Researcher: The target is an IPT/TIG domain-containing protein from a Planctomycetota bacterium, possibly just one domain of it. The site is a face of strands with adjoining loops, and the binder is a nanobody.

Target sequence: MMARAGIGGISVEPNPAAEGGTVTVTGPPDSHVYVGHGGKTTRVKLGRDGKAKVAVPGKGGQEFTVTDGNFPKPKSVVVEIVATGRAPRIKLRGAI

Starting nanobody: QVQLVESGGGLVQAGGSLRLSCAASGFTEIIIFTHWYRQAPGKEREWVAAIMSDGSLIHYADSVKGRFTISRDNAKNTVYLQMNSLKPEDTAVYYCNVEAANRYIPEKDYWGQGTQVTVSS

Folding the sequences together gives this model.
Amino acid sequence: MMARAGIGGISVEPNPAAEGGTVTVTGPPDSHVYVGHGGKTTRVKLGRDGKAKVAVPGKGGQEFTVTDGNFPKPKSVVVEIVATGRAPRIKLRGAI
Amino acid sequence: QVQLVESGGGLVQAGGSLRLSCAASGFTEIIIFTHWYRQAPGKEREWVAAIMSDGSLIHYADSVKGRFTISRDNAKNTVYLQMNSLKPEDTAVYYCNVEAANRYIPEKDYWGQGTQVTVSS
Repeated sequence: MMARAGIGGISVEPNPAAEGGTVTVTGPPDSHVYVGHGGKTTRVKLGRDGKAKVAVPGKGGQEFTVTDGNFPKPKSVVVEIVATGRAPRIKLRGAI
Repeated sequence: QVQLVESGGGLVQAGGSLRLSCAASGFTEIIIFTHWYRQAPGKEREWVAAIMSDGSLIHYADSVKGRFTISRDNAKNTVYLQMNSLKPEDTAVYYCNVEAANRYIPEKDYWGQGTQVTVSS
């Protein structure tokens, strides 16, 4: 399964992300991103290395978004959340 | 299948108001942003306003700020553009544009067919 970030924009690793874990958001140095889940959005600043660690906001089976909010053409990534400790059954979701 | 249907356009006097609607259906992707664009005859398409699907980010072009309000009805999967204090310069075809994505595919744009707004003196 492959997560895809917008080229020249932002990326999020890992994707899928573990419930209760963290992800690393990568994007332009010293810029801001917006993490959206459950009708709430959190503004996060990326460091000089273009990175920030972000707590996963939600439960396994849900998703969250990360966007740069650069209107008129924002870039966005959708992150799938999976439960930790679950015995894996390998399934290629959207290997279309 | 994905459909975006704009409505609410028409003829209105300068100083008047109109409310446009953009109804979205058939999406299997996550809608992230809905935009309004407009295009007047002989001009390039111009961005007007945007709203994030959860309502948390809203942004306007300078030319409409203070006069137009974008909003969302979550229950109807519909985005509105309330246009007040209309001017002849607002005459255009108004287009709904949706950016949607999933974890496999980055954002993709979807466009409606547009609705005509004509503002007379």

How should I read the results?

Modeller: All structures and outcomes are computed, and none is confirmed by experiment. Numbering runs sequentially along each chain, without an antibody scheme. Each step modifies the incumbent, the best design so far, and is compared with it.

Researcher: What do Leu57→Met and Ile58→Thr in CDR2 do, along with Asn102→Ser in CDR3?

Modeller: Predicted binding is weaker. Met57 lies against the target's Tyr34 and Phe71 as leucine does, while the other positions make little or no contact. Binder Glu107 leaves target Lys75, but the cause is unclear.

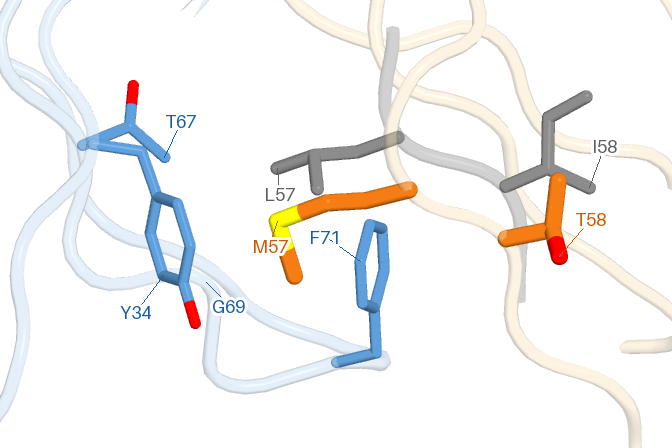
Leu57→Met and Ile58→Thr near target Tyr34 and Phe71, with old side chains gray, new ones orange and target residues blue. Here and below, any dashes link polar atoms that lie close in one sampled model; the text follows the consensus of the predictions, so the two can differ.

Researcher: And Asp54→Asn in CDR2 with Lys108→Glu in CDR3?

Modeller: This is a better predicted binder and becomes the incumbent. Residue 54 stays against target Gly39, but its hydrogen bond moves from Thr41 to the Lys40 backbone. An amide can donate hydrogen bonds as well as accept them, which may suit exposed backbone. Residue 108 has no lasting contact, though its charge reversal could contribute.

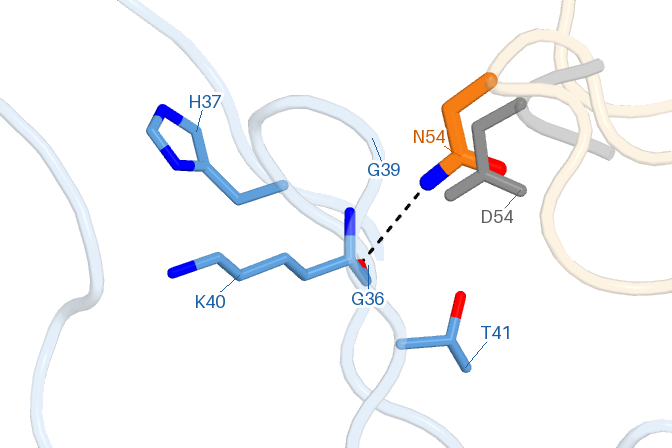
Asp54→Asn beside target Gly39, Lys40 and Thr41.

Researcher: What about Phe33→Met in CDR1?

Modeller: It scores far below the incumbent, and the model cannot place it reliably. Phe33 nestles among the target's Thr67, Phe71 and Pro74. A flexible methionine probably cannot replace a flat ring there.

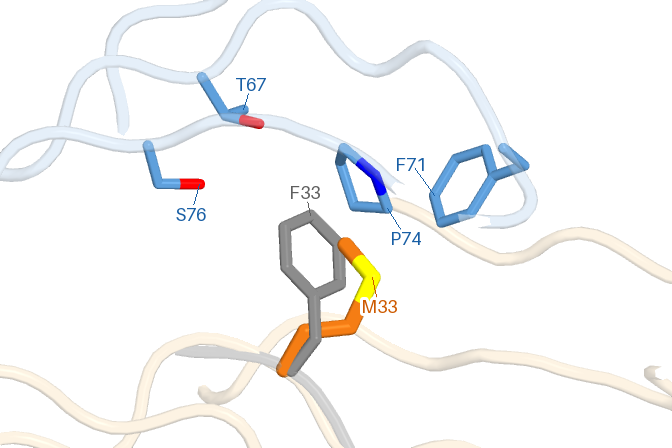
Phe33→Met, laid onto the earlier pose, near target Thr67, Phe71 and Pro74.

Researcher: Pro106→Ser and Glu107→Asp, both in CDR3?

Modeller: The pair is less likely to bind, by the model. Glu107 rests on target Lys75 and Ser76 and hydrogen-bonds to the latter, whereas the shorter aspartate only grazes Ser76 and Arg4. Reach may matter, although losing proline could also loosen the loop.

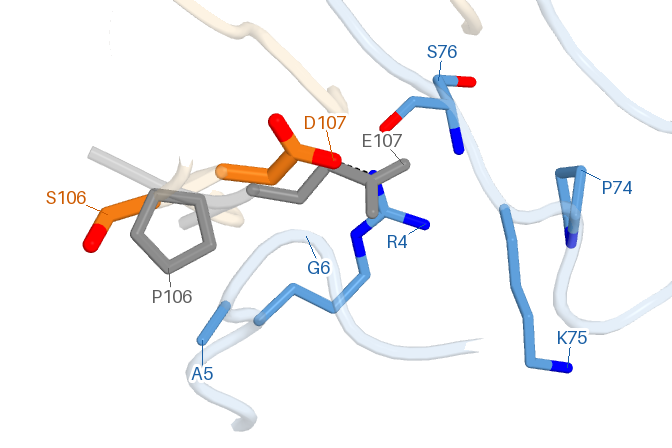
Pro106→Ser and Glu107→Asp near target Arg4, Lys75 and Ser76.

Researcher: How does Leu57→Ile fare alone?

Modeller: It is expected to be a weaker binder. Isoleucine still meets target Tyr34 and Phe71, but binder Asn54 and Arg103 lose hydrogen bonds to the target backbone. Branching nearer the main chain may subtly alter the fit.

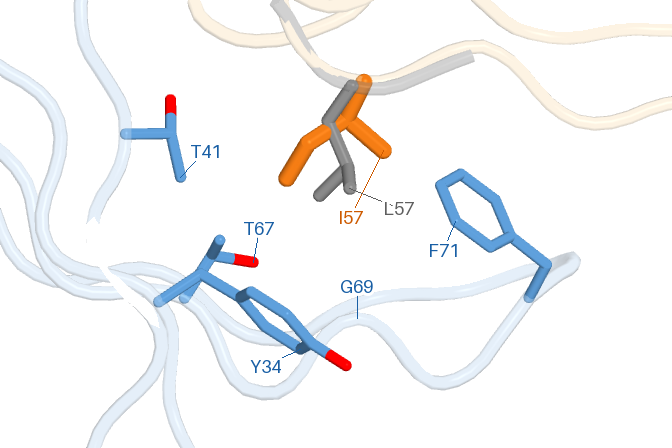
Leu57→Ile beside target Tyr34 and Phe71.

Researcher: Ile32→Phe in CDR1, together with Leu57→Lys?

Modeller: Predicted binding is much weaker, with no dependable placement. Ile32 lies on target Ser76 and Val78, where a ring might crowd the strand, and lysine brings charge to leucine's aromatic contact. Either could be responsible.

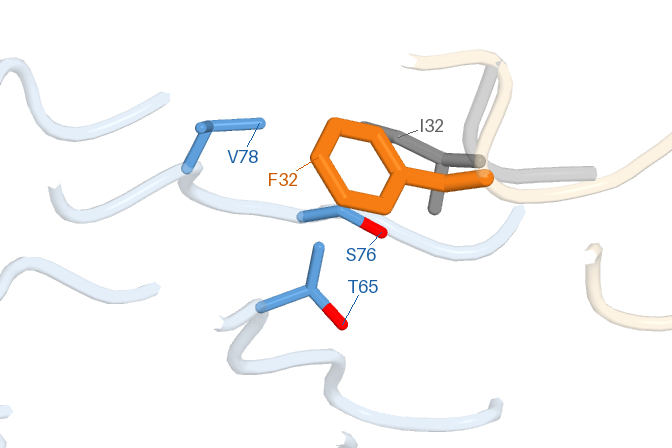
Ile32→Phe, laid onto the earlier pose, near target Ser76 and Val78.

Researcher: What happens with His35→Arg in CDR1, Ser56→Ala in CDR2 and Tyr104→Ser in CDR3?

Modeller: The variant is far less likely to bind, by the model, and its position is uncertain. Arginine may be too long for His35's place against target Pro74, and alanine lacks the hydroxyl that bonds to Thr41. Tyr104 only brushes target Arg4. Their effects cannot be separated.

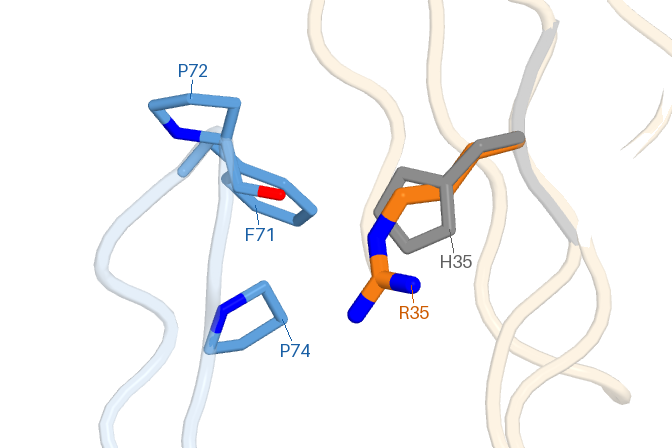
His35→Arg, laid onto the earlier pose, near target Phe71, Pro72 and Pro74.

Researcher: And Ser56→Leu by itself?

Modeller: That is a poorer predicted binder. Leucine leans on target Lys40 and Thr41 but gives up serine's hydrogen bond to Thr41. This polar spot seems to prefer a small hydroxyl to hydrophobic bulk.

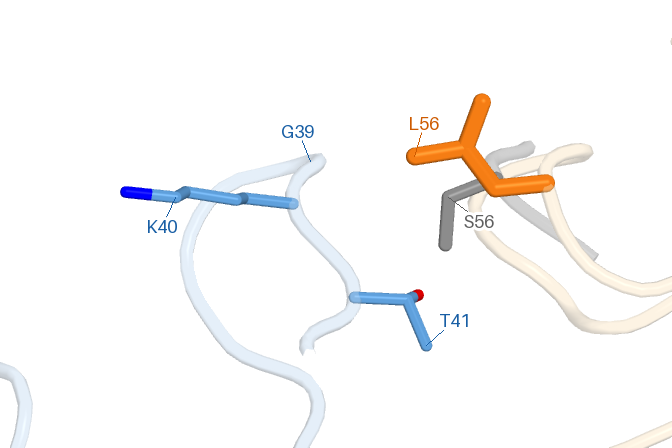
Ser56→Leu beside target Lys40 and Thr41.

Researcher: Asn54→Asp, Leu57→Phe and Glu107→Thr?

Modeller: Together they score far below the incumbent. Asp54 loses the bond to the target's Lys40 backbone, and Thr107 hardly reaches Ser76. Phe57 adds Gly69 to its aromatic neighbours on the target, but that apparently cannot offset the lost hydrogen bonds.

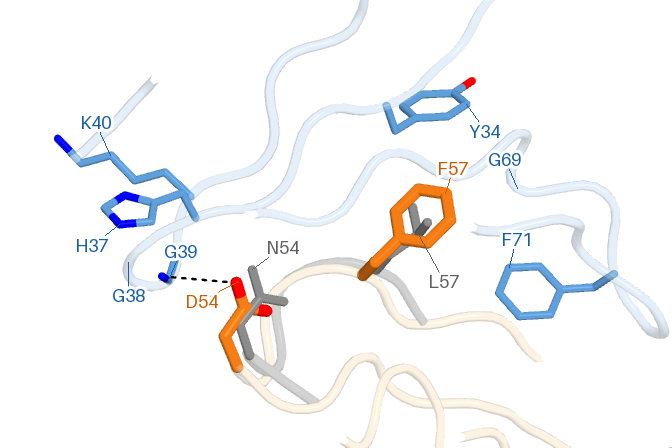
Asn54→Asp and Leu57→Phe near target Tyr34, Lys40, Gly69 and Phe71.

Researcher: What about Phe33→His with Glu107→Gln?

Modeller: This is expected to be a much weaker binder, and no trustworthy complex emerges. Histidine offers a smaller, more polar ring to the target's Phe71 and Pro74, while glutamine removes a negative charge beside Lys75. The methionine result makes position 33 a suspect without clearing 107.

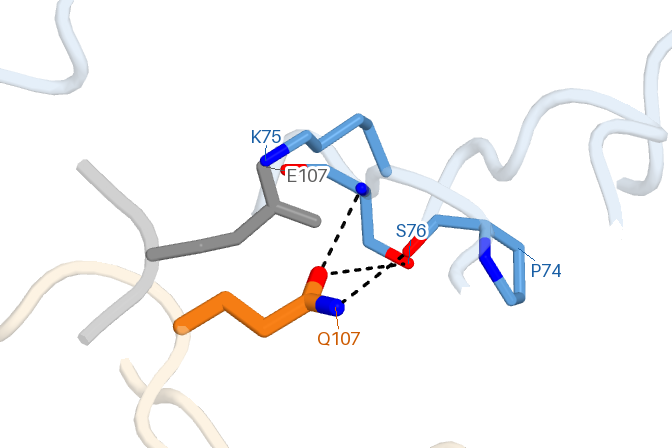
Glu107→Gln near target Pro74, Lys75 and Ser76.

Researcher: His59→Tyr in CDR2 and Arg103→Gly in CDR3?

Modeller: Predicted binding is weaker. Tyr59 keeps histidine's contact with target Phe71. Glycine gives up arginine's salt bridge to Glu80 and its hold on Asn15 and Pro16, and the nanobody shifts, touching the target's C-terminal tail. A large side chain at 103 may help anchor it.

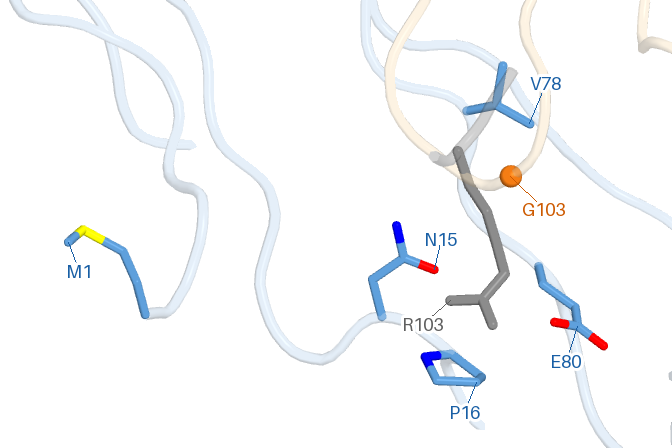
Arg103→Gly near target Asn15, Pro16 and Glu80.

Researcher: And Arg103→Tyr?

Modeller: It is more likely to bind, by the model, so it is the new incumbent. Tyrosine still covers target Asn15, Pro16 and Glu80, with a hydrogen bond to Glu80 replacing the salt bridge. A broad side chain with a polar tip appears to matter more than charge. CDR2 also resettles, with Asn54 bonding to the target's His37 backbone and Leu57 leaving Phe71.

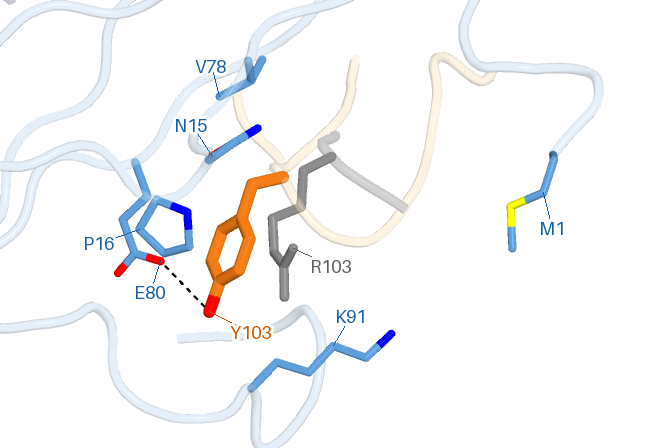
Arg103→Tyr beside target Asn15, Pro16 and Glu80.

Researcher: Thr28→Ala in CDR1, with Leu57→Tyr and Tyr104→Ile?

Modeller: That is a far poorer predicted binder, with no convincing fit. Only Leu57 has steady contacts beforehand, with target Tyr34 and Thr41. Tyrosine may be too bulky there, though the other mutations could affect loop shape.

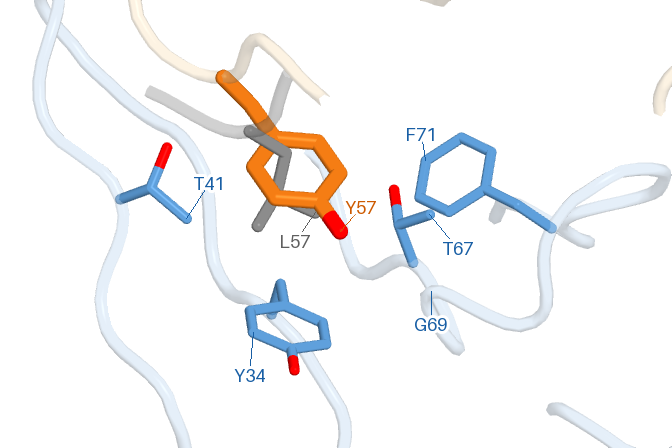
Leu57→Tyr near target Tyr34 and Thr41.

Researcher: Met52→Phe and Ser53→Arg in CDR2, plus Glu99→Gln in CDR3?

Modeller: The combination scores above the incumbent and replaces it. Phe52 keeps methionine's contact with target Thr65 and extends over Gly36, where the absent side chain leaves room for a ring. Unlike serine, Arg53 reaches the target, forming a salt bridge with Glu63 and a hydrogen bond to Thr65. Gln99 rests on Pro74 and bonds to its backbone, where glutamate only skims it. Any of these may contribute.

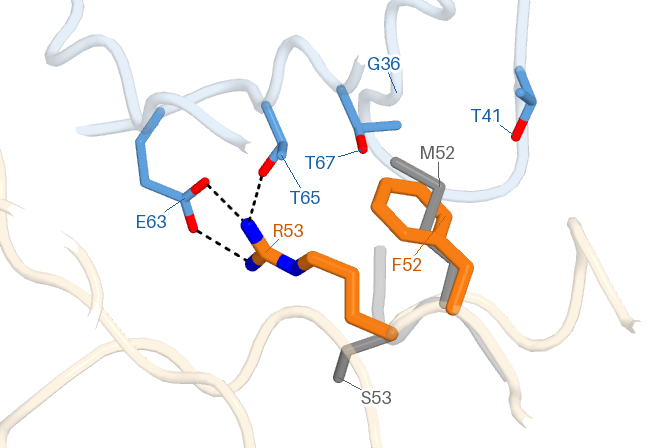
Met52→Phe and Ser53→Arg near target Gly36, Glu63 and Thr65.

Researcher: Ile30→Val in CDR1, with Ala50→Val and Ser56→Val in CDR2?

Modeller: This is expected to be a weaker binder. Residue 30 still meets target Glu63 and Val78, and residue 50 still meets Phe71, although framework Trp47 loses that ring. Val56 touches Thr41 without serine's hydrogen bond, a plausible cost given the leucine result.

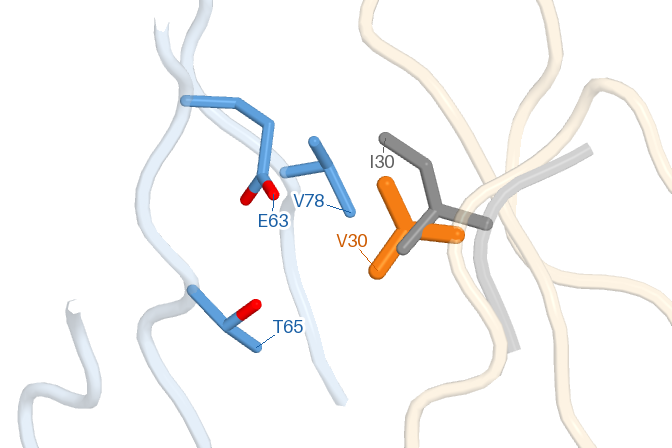
Ile30→Val near target Glu63, Thr65 and Val78.

Researcher: What does Ser56→Tyr do?

Modeller: Predicted binding is weaker. The ring lies on target Tyr34 and Thr41, but serine's hydrogen bond goes, as do those from binder Arg53 to Thr65 and Asn54 to Thr41. A hydroxyl held so far out seems no substitute.

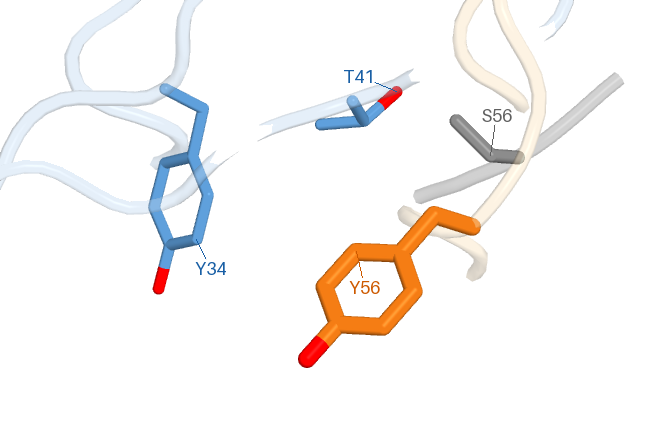
Ser56→Tyr beside target Tyr34 and Thr41.

Researcher: Ile32→Asn, Leu57→Phe and Tyr103→Thr?

Modeller: The result scores far below the incumbent. Asn32 scarcely meets target Ser76 and Val78, and Thr103 abandons tyrosine's contacts with Glu63, Val78 and Glu80. Phe57 spreads onto Gly36 and Thr67, yet the nanobody shifts and CDR2 loses hydrogen bonds. Lost packing around Val78 may be part of the reason.

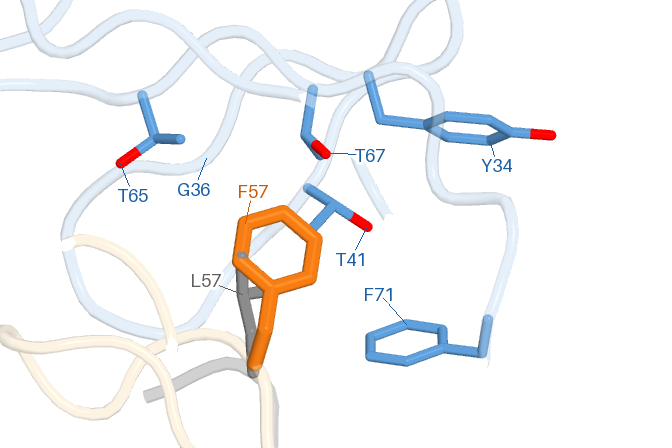
Leu57→Phe, with the old binder laid onto the new pose, near target Tyr34, Gly36, Thr41 and Thr67.

Researcher: Which design comes out best overall?

Modeller: The one carrying Met52→Phe, Ser53→Arg, Asp54→Asn, Glu99→Gln, Arg103→Tyr and Lys108→Glu. It is a far better predicted binder than the start, with a confidently modelled interface.

Final sequence: QVQLVESGGGLVQAGGSLRLSCAASGFTEIIIFTHWYRQAPGKEREWVAAIFRNGSLIHYADSVKGRFTISRDNAKNTVYLQMNSLKPEDTAVYYCNVQAANYYIPEEDYWGQGTQVTVSS

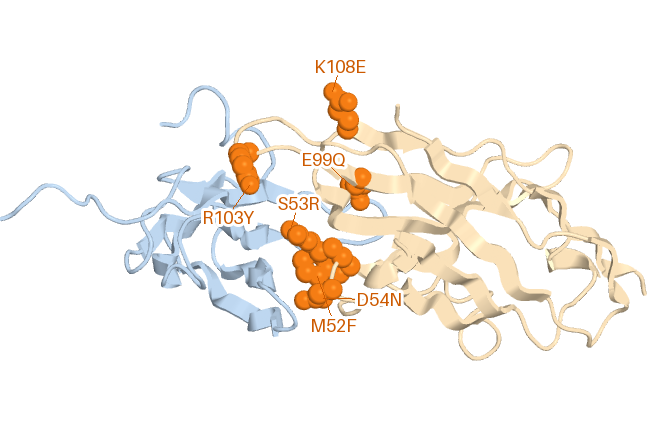
The final complex, with the target pale blue, the binder pale orange and side chains that differ from the start as orange spheres.

Researcher: So what does this target want from a binder?

Modeller: The predictions favor rings around the target's Phe71-to-Pro74 loop, notably binder Phe33, supported by His35, Trp47 and His59. They favor aliphatic Ile30 and Ile32 over target Val78, Leu57 against Tyr34, and tyrosine at 103 by Glu80. Polar partners complete the fit, with binder Asn54 and Ser56 at target Thr41 and a long Glu107 at Ser76. Phe52, Arg53 and Gln99 are favored as a group, facing Gly36, Glu63 and Pro74 respectively.

The predictions argue against giving up Phe33, putting bulk at 56, replacing Leu57, or using short side chains at 103 or 107, though the last two rest on combined mutations. Extra packing that costs hydrogen bonds tends to be a poor trade here.